Fitting a nanobody to a hydrophobic patch bordered by charge

How do you cover a greasy patch of protein when charged side chains surround it? Burying nonpolar surface is generally favorable, but stripping water from a charge is costly unless a partner takes its place. Our target, an unannotated protein from Actinomycetota or possibly one domain of it, poses this problem: its helices and a short strand offer valine, alanine, leucine and isoleucine among acids and arginines.

The target sequence is: MPGWRPLFVTDDEGTAGTLGDVASLRLFARAREIAGTGAADVPGATVDEVVAEAVRRFGPDFAELLASCRIWLNGEAVSGSTAVTDKDEVAVLPPVSGGCR

The starting nanobody is: EVQLVESGGGLVRAGGSLRLSCAASLRISSFGGGFFGWFRQDPGKEREFVAAIPISGDSTSYPDSVKGRFTISKDNARNAVYLQMNNLKPEDTAVYYCAVLYLNPETNTYNLYWGQGTQVTVSS

The two are predicted to dock like this:
């Protein structure tokens, strides 16, 4: 019977699972070069967990770069224990080199 | 400023166990954030990630090559991080390095420190 659907009102029996703790990671300058990408989705419930997983994924050279970087959450500096969600953006910002001619 | 000192390496037969320790020169609770990690390297090979534990929290991370055999843990009271290595294989032979990547709360910048390394040798 095209064009009809019985509507059945039911209680929602499922509990929605917790969304995965995956943040949007933005990588700039040297961080982008080492990672081979400017963006990645990285699991973690806190900034610290996201950074640790990025090091696992991108390797120890990425860890060494982080020693000169700031980490921003949604454009602001944060502590490593700050919670993140799938709506958040973690940015890795190496220091800005001055132009030289 | 942070010093990391590894201990517990040595020679062990395949199937055996070792427990590595890493003592930190600053209290772990003084860090604004970051993680401790273990890495390993054979001469002539790339350094390999082995384990990580965040300073705040307990979500550990391992590559498939050691998952189920190695466990990282921390003890804030002793300013120490541990790597329990079970069911060791000859392929686990390497120099093992403790590392910390921490957020300095005064400068809001990350810092990375490595230990000197401890040799683990697994024989048949």
């Amino acid at each position: 019977m095209p064009g009809w659907r019985p509507l059945f009102v039911t209680d929602d029996e499922g509990t929605a699972g917790t969304l995965g703790d995956v943040a949007s990671l933005r990588l700039f300058a040297r961080a982008r070069e080492i990672a081979g990408t400017g963006a990645a989705d990285v699991p973690g419930a806190t900034v610290d967990e996201v950074v640790a997983e990025a090091v696992r994924r991108f390797g120890p050279d990425f860890a060494e770069l982080l020693a000169s970087c700031r980490i921003w959450l949604n454009g602001e500096a944060v502590s490593g224990s700050t919670a993140v969600t799938d709506k958040d953006e973690v940015a890795v910002l190496p220091p800005v080199s001055g132009g030289c001619r | 400023e942070v010093q990391l000192v590894e201990s517990g390496g040595g020679l062990v037969r395949a199937g055996g166990s070792l427990r590595l320790s890493c003592a930190a020169s600053l209290r772990i609770s003084s860090f604004g954030g970051g993680f401790f990690g273990w890495f390993r390297q054979d001469p002539g090979k790339e350094r390999e990630f082995v384990a990580a534990i965040p300073i705040s929290g307990d979500s550990t991370s391992y590559p498939d090559s050691v998952k189920g055999r190695f466990t990282i843990s921390k003890d804030n009271a002793r300013n120490a991080v541990y790597l329990q290595m079970n069911n060791l294989k000859p392929e686990d032979t390497a120099v093992y390095y403790c590392a910390v990547l921490y957020l300095n709360p005064e400068t809001n910048t990350y810092n990375l420190y490595w230990g000197q390394g401890t040799q683990v040798t697994v024989s048949s």

All structures and binding effects here come from computation, and none is measured. Residues are numbered sequentially along each chain, without an antibody numbering scheme.

At the start, the binder's three recognition loops share the site. CDR1 meets the target helix carrying D48 and V51, CDR2 lies against target E49, and CDR3 covers target L66 and the strand through I71. Binder framework residue R47 forms a salt bridge with target E64. Each variant is made from the best design so far, the template, and compared with it.

We begin with T107L in CDR3, and predicted binding is essentially unchanged. Threonine only grazes target R70, and leucine does the same, so the added hydrophobic surface seems to find little to cover. The template stays.

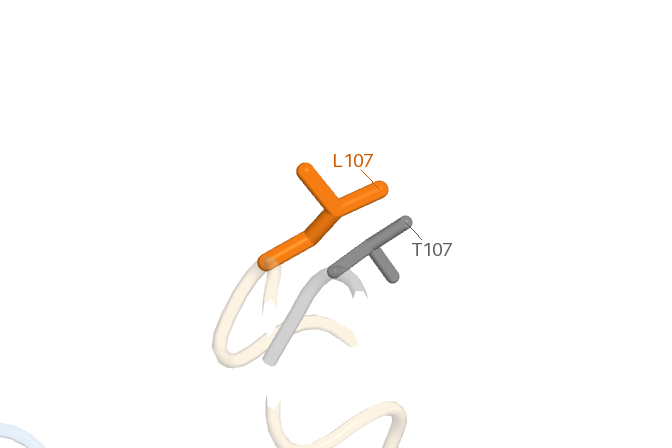
T107L is shown with the old side chain gray and the new one orange; target residues, blue in close-ups, are too distant to appear here. Throughout, dashed lines are the polar contacts of just the one model drawn; some don't hold up in repeat predictions, and the text doesn't count them.

Next, S59G in CDR2 with L101R and Y110F in CDR3 gives much lower predicted affinity. In the template, binder S59 rests on target E49, while binder L101 and Y110 both cover target L66. The variant cannot be placed reliably, so its contacts are unknown. A charge on that nonpolar patch is a plausible cause, but the edits cannot be separated.

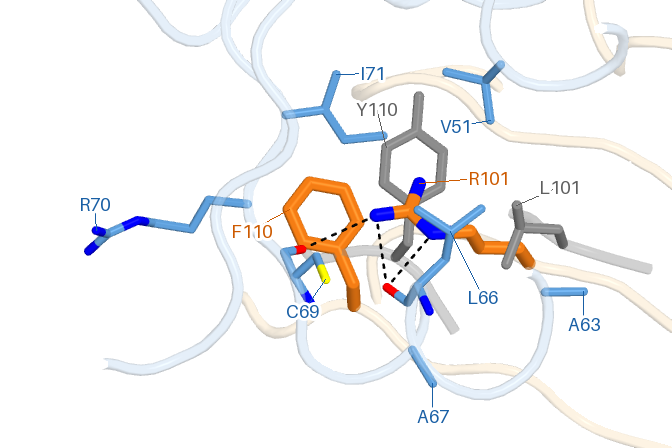
Y110F and L101R are shown with target residues including L66 and I71.

G33D in CDR1, together with Y110K, sharply reduces predicted binding. Binder G33 lies near target D48, and the tyrosine sits on target L66 and I71. No dependable pose emerges, so we can only infer that an acid beside an acid, a lysine on hydrophobic surface, or both are unfavorable.

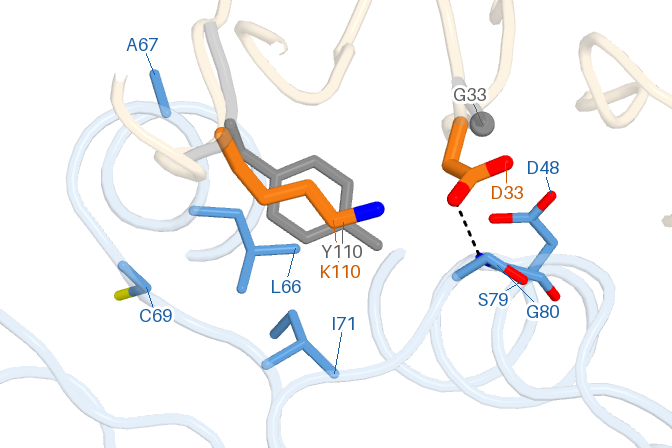
Y110K and G33D appear with target D48, L66 and I71.

With G34S in CDR1 and L101T, predicted affinity is lower. The glycine's backbone hydrogen-bonds to target D48, and the leucine touches target L66. The variant's pose is uncertain; serine may restrict the backbone, or the shorter, more polar threonine may cover the patch less well.

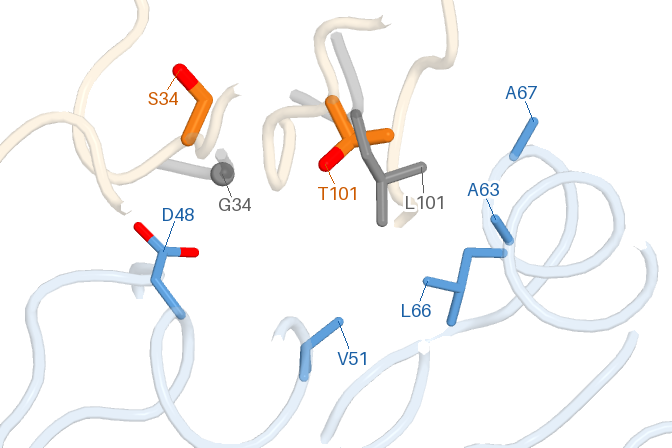
G34S and L101T are drawn with target D48, V51 and L66.

N111H in CDR3 leaves predicted binding about where it was. Neither side chain holds a lasting contact with the target. Elsewhere, binder E46 comes close to the like-charged target D61, with no evident net effect. The edit is not kept.

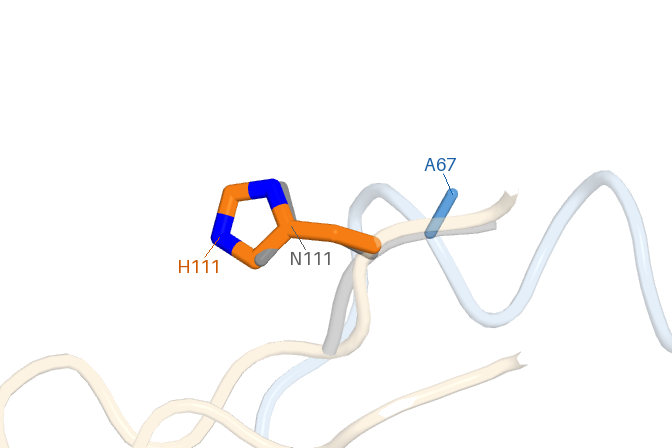
N111H is shown beside target A67.

Combining S59N, L101R and the CDR3 edit T109D makes predicted affinity far lower. The original residues lie against target E49, L66 and R70, respectively. Aspartate might be expected to pair with that arginine, but there is no trustworthy pose to check. Both variants containing L101R fare badly, which casts suspicion on it without isolating it.

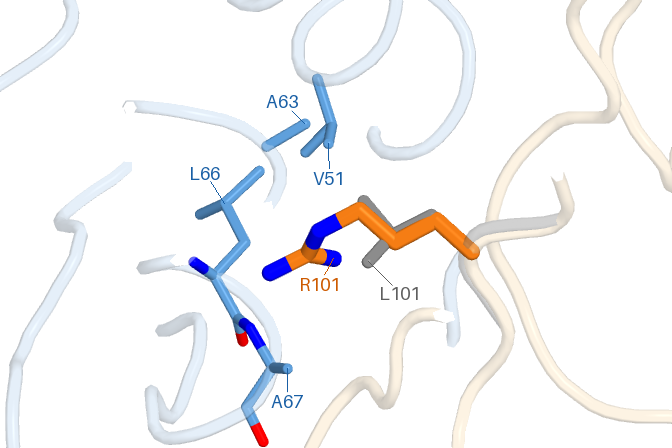
L101R, laid onto the template's pose, is shown with target V51, A63, L66 and A67.

G33S makes no appreciable difference to predicted binding. Where glycine merely brushes target D48 and G80, serine settles against G80 and hydrogen-bonds to its backbone, and binder L101 gains contact with target A63. Perhaps the new bond only replaces one with water. The starting design remains the template.

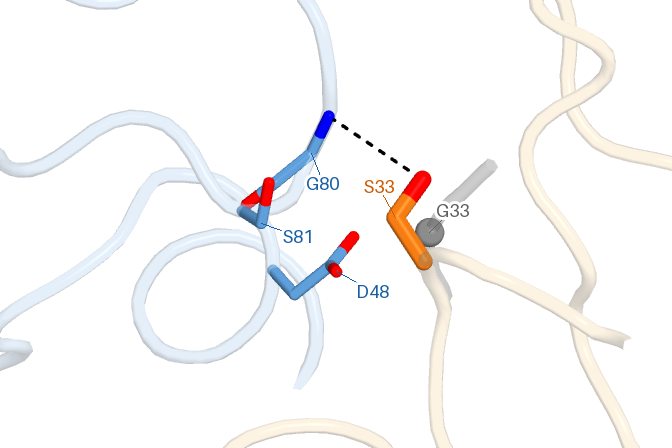
G33S appears with target D48, G80 and S81.

Now take L101F and T109W, both in CDR3: predicted binding is improved. Phenylalanine keeps the contact with target L66 and adds A63. Threonine reached only target R70, whereas tryptophan spreads over S68, C69, R70 and P95. Binder F39 also gains target A63, while binder P54 slips from target E49. Broad rings probably cover this surface more fully, though neither edit can claim the credit alone. Both enter the template.

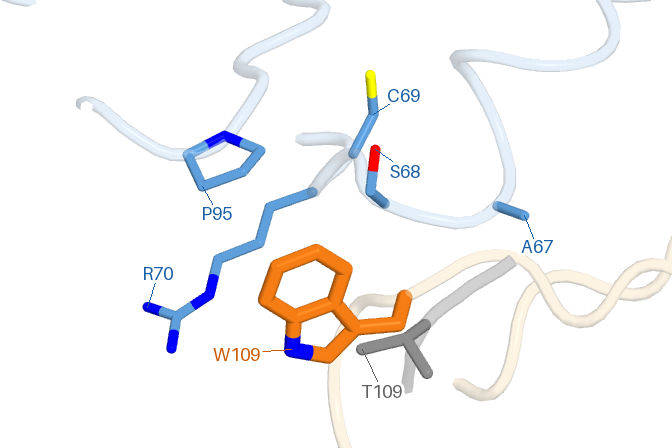
T109W is shown with target S68, C69, R70 and P95.

S61D in CDR2 with Y110F lowers predicted affinity greatly. Binder S61 skims target E53 and R56, and binder Y110 now hydrogen-bonds to target D48 while touching V51, L66 and I71. Repulsion from E53 or loss of the tyrosine hydroxyl could contribute, but without a reliable pose the cause stays open.

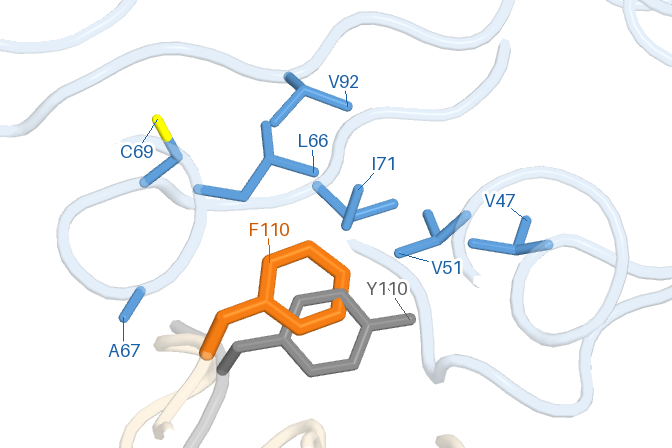
Y110F is drawn among target V51, L66, C69 and I71.

For F35S in CDR1 with L112K in CDR3, predicted binding is severely reduced. The phenylalanine covers target V51, A52 and V55, and the leucine meets target A67. The variant has no convincing placement, but both edits put polar groups where nonpolar surfaces met, a likely cost.

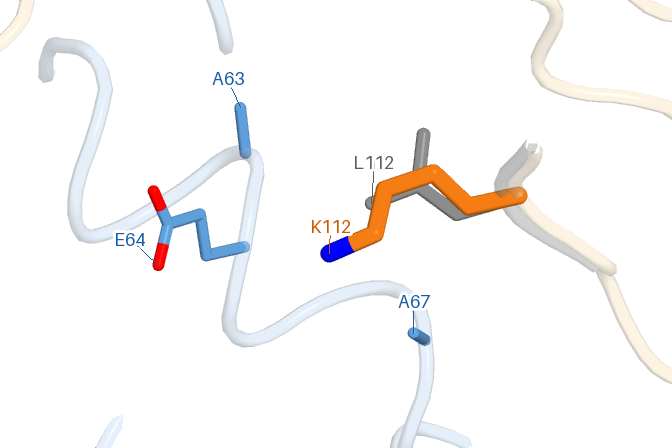
L112K, laid onto the template's pose, appears with target A63, E64 and A67.

P54I in CDR2 gives higher predicted affinity. Proline hardly reaches target E49, while isoleucine lies against F8, D48 and E49. Binder S59 and W114 gain hydrogen bonds to target E49 and E64, respectively, although binder Y110 loses its bond to target D48. This single edit earns the credit, probably through added packing and a resettled interface; even acidic side chains have carbon stems to lean on. It is carried forward.

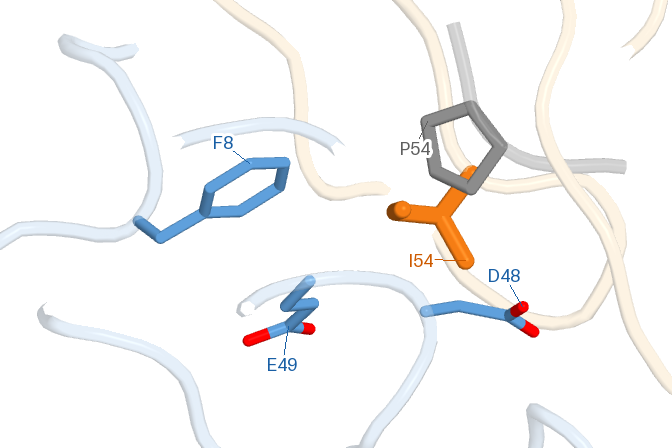
P54I is shown with target F8, D48 and E49.

G33A, S59A and P105V, an edit in each loop, leave predicted binding much reduced. In the template, binder G33 is near target D48, binder S59 touches target F8 and bonds to E49, and binder P105 rests on target S79. Alanine cannot make that side-chain bond, and replacing glycine and proline may reshape the loops, but no firm pose tests either idea.

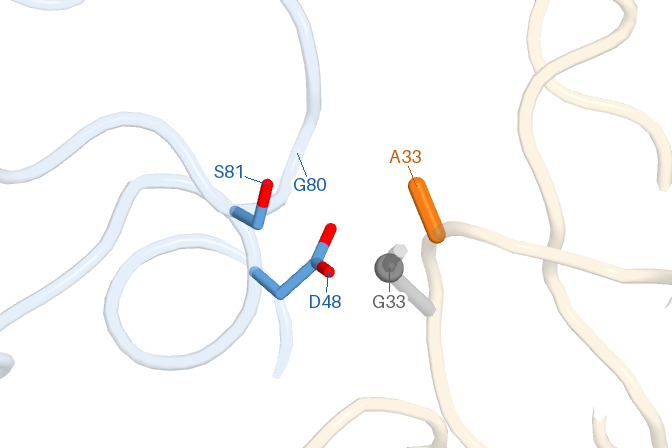
G33A appears with target D48, G80 and S81.

With S59Y alone, predicted affinity is lower. Tyrosine touches target E49 and E53 and hydrogen-bonds to E53, but gives up serine's bond to E49 and its contact with F8. Farther away, binder Y110 loses its backbone hydrogen bond with target C69. The bulky ring may shift the binder at the expense of CDR3, and serine stays.

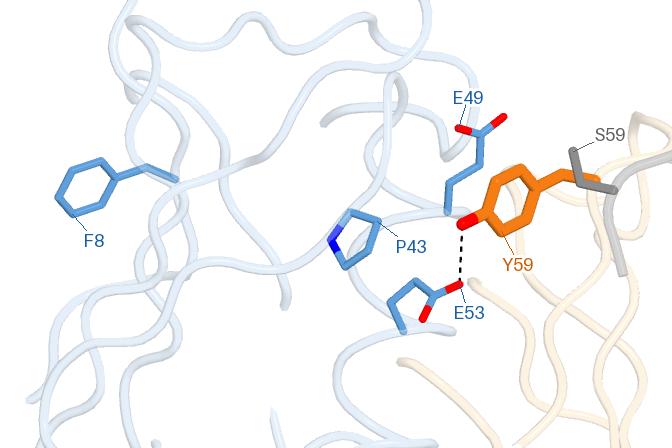
S59Y is drawn with target F8, E49 and E53.

G32N and F35Y in CDR1, with D58N in CDR2, reduce predicted binding steeply. Binder G32 scarcely meets target S81, and binder D58 has no stable partner, whereas binder F35 sits on target V51 and A52. A hydroxyl forced onto that nonpolar face is one possible explanation, though the pose is unresolved and the other edits may matter.

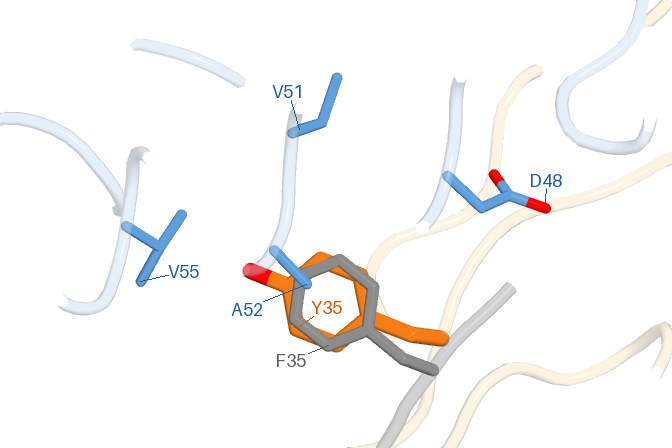
F35Y is shown with target D48, V51, A52 and V55.

Predicted affinity is far lower for the combination of F35L, I54Y and L112N. These positions hold, in turn, target V51 and A52, the surface around F8 and E49, and E64. With no credible pose, we cannot tell lost packing from crowding by the tyrosine. The template is unchanged.

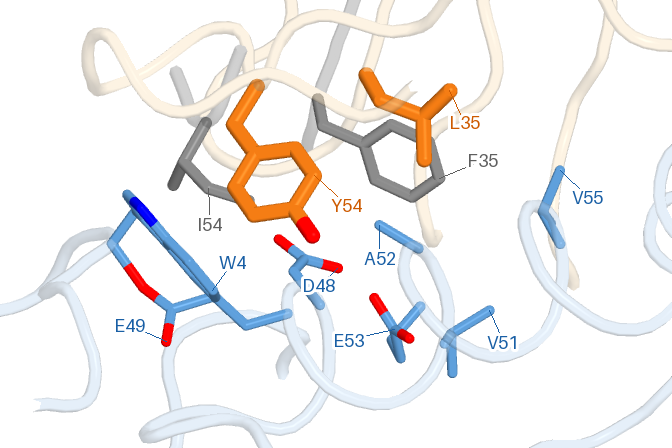
I54Y and F35L appear with target D48, E49, V51 and A52.

N108G, Y110M and L112A, all in CDR3, improve predicted binding. Glycine gives up asparagine's contact with target A77 and its side-chain bond to I71, yet keeps the backbone-to-backbone bond with I71. Methionine leaves target V51 but still covers L66 and I71 and keeps the backbone bond with C69. Alanine touches target A67, where leucine touched E64. Binder F35 and F49 gain target V55, although binder W114 loses its bond to target E64. Smaller or more flexible residues may let the binder seat better, but their separate effects are unknown. All are kept.

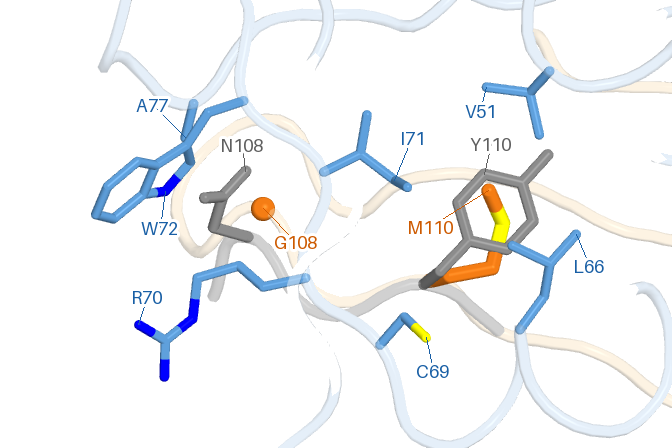
Y110M and N108G are shown with target L66, C69, I71 and A77.

The best design overall therefore carries P54I, L101F, N108G, T109W, Y110M and L112A, and its predicted affinity is far higher than that of the start, with a confidently modelled interface.

Its sequence is: EVQLVESGGGLVRAGGSLRLSCAASLRISSFGGGFFGWFRQDPGKEREFVAAIIISGDSTSYPDSVKGRFTISKDNARNAVYLQMNNLKPEDTAVYYCAVFYLNPETGWMNAYWGQGTQVTVSS

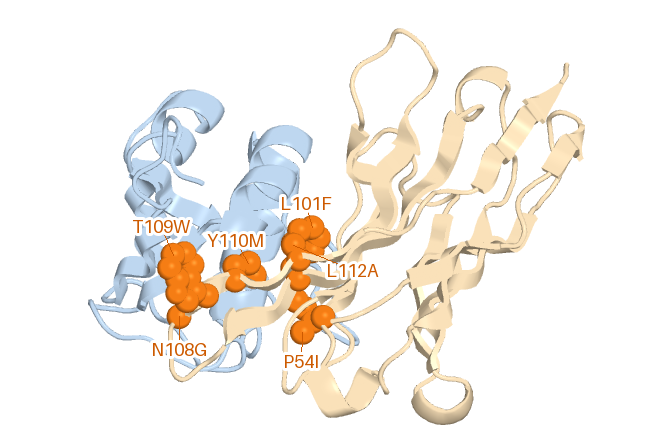
The whole final complex shows the target in pale blue, the binder in pale orange and the side chains that differ from the start as orange spheres.

So what does this target want? The predictions favor a nonpolar center: binder F35 on target V51, A52 and V55, binder F101 on target A63 and L66, a broad ring at binder 109 over target S68 to R70, and an uncharged side chain such as methionine at binder 110 on target L66 and I71. Backbone hydrogen bonds tie binder 108 and 110 to the target strand, and small residues fit at binder 108 and 112, at least alongside that methionine.

At the charged border, they favor isoleucine at binder 54 and serine over tyrosine at binder 59, with binder G34 bonded to target D48 and binder R47 paired with target E64. They argue against charged or more polar replacements at binder 35, 101 and 110, although that warning rests on combined edits. They also give little reason to chase an isolated hydrogen bond at the edge, since a new contact may add nothing, or cost others elsewhere.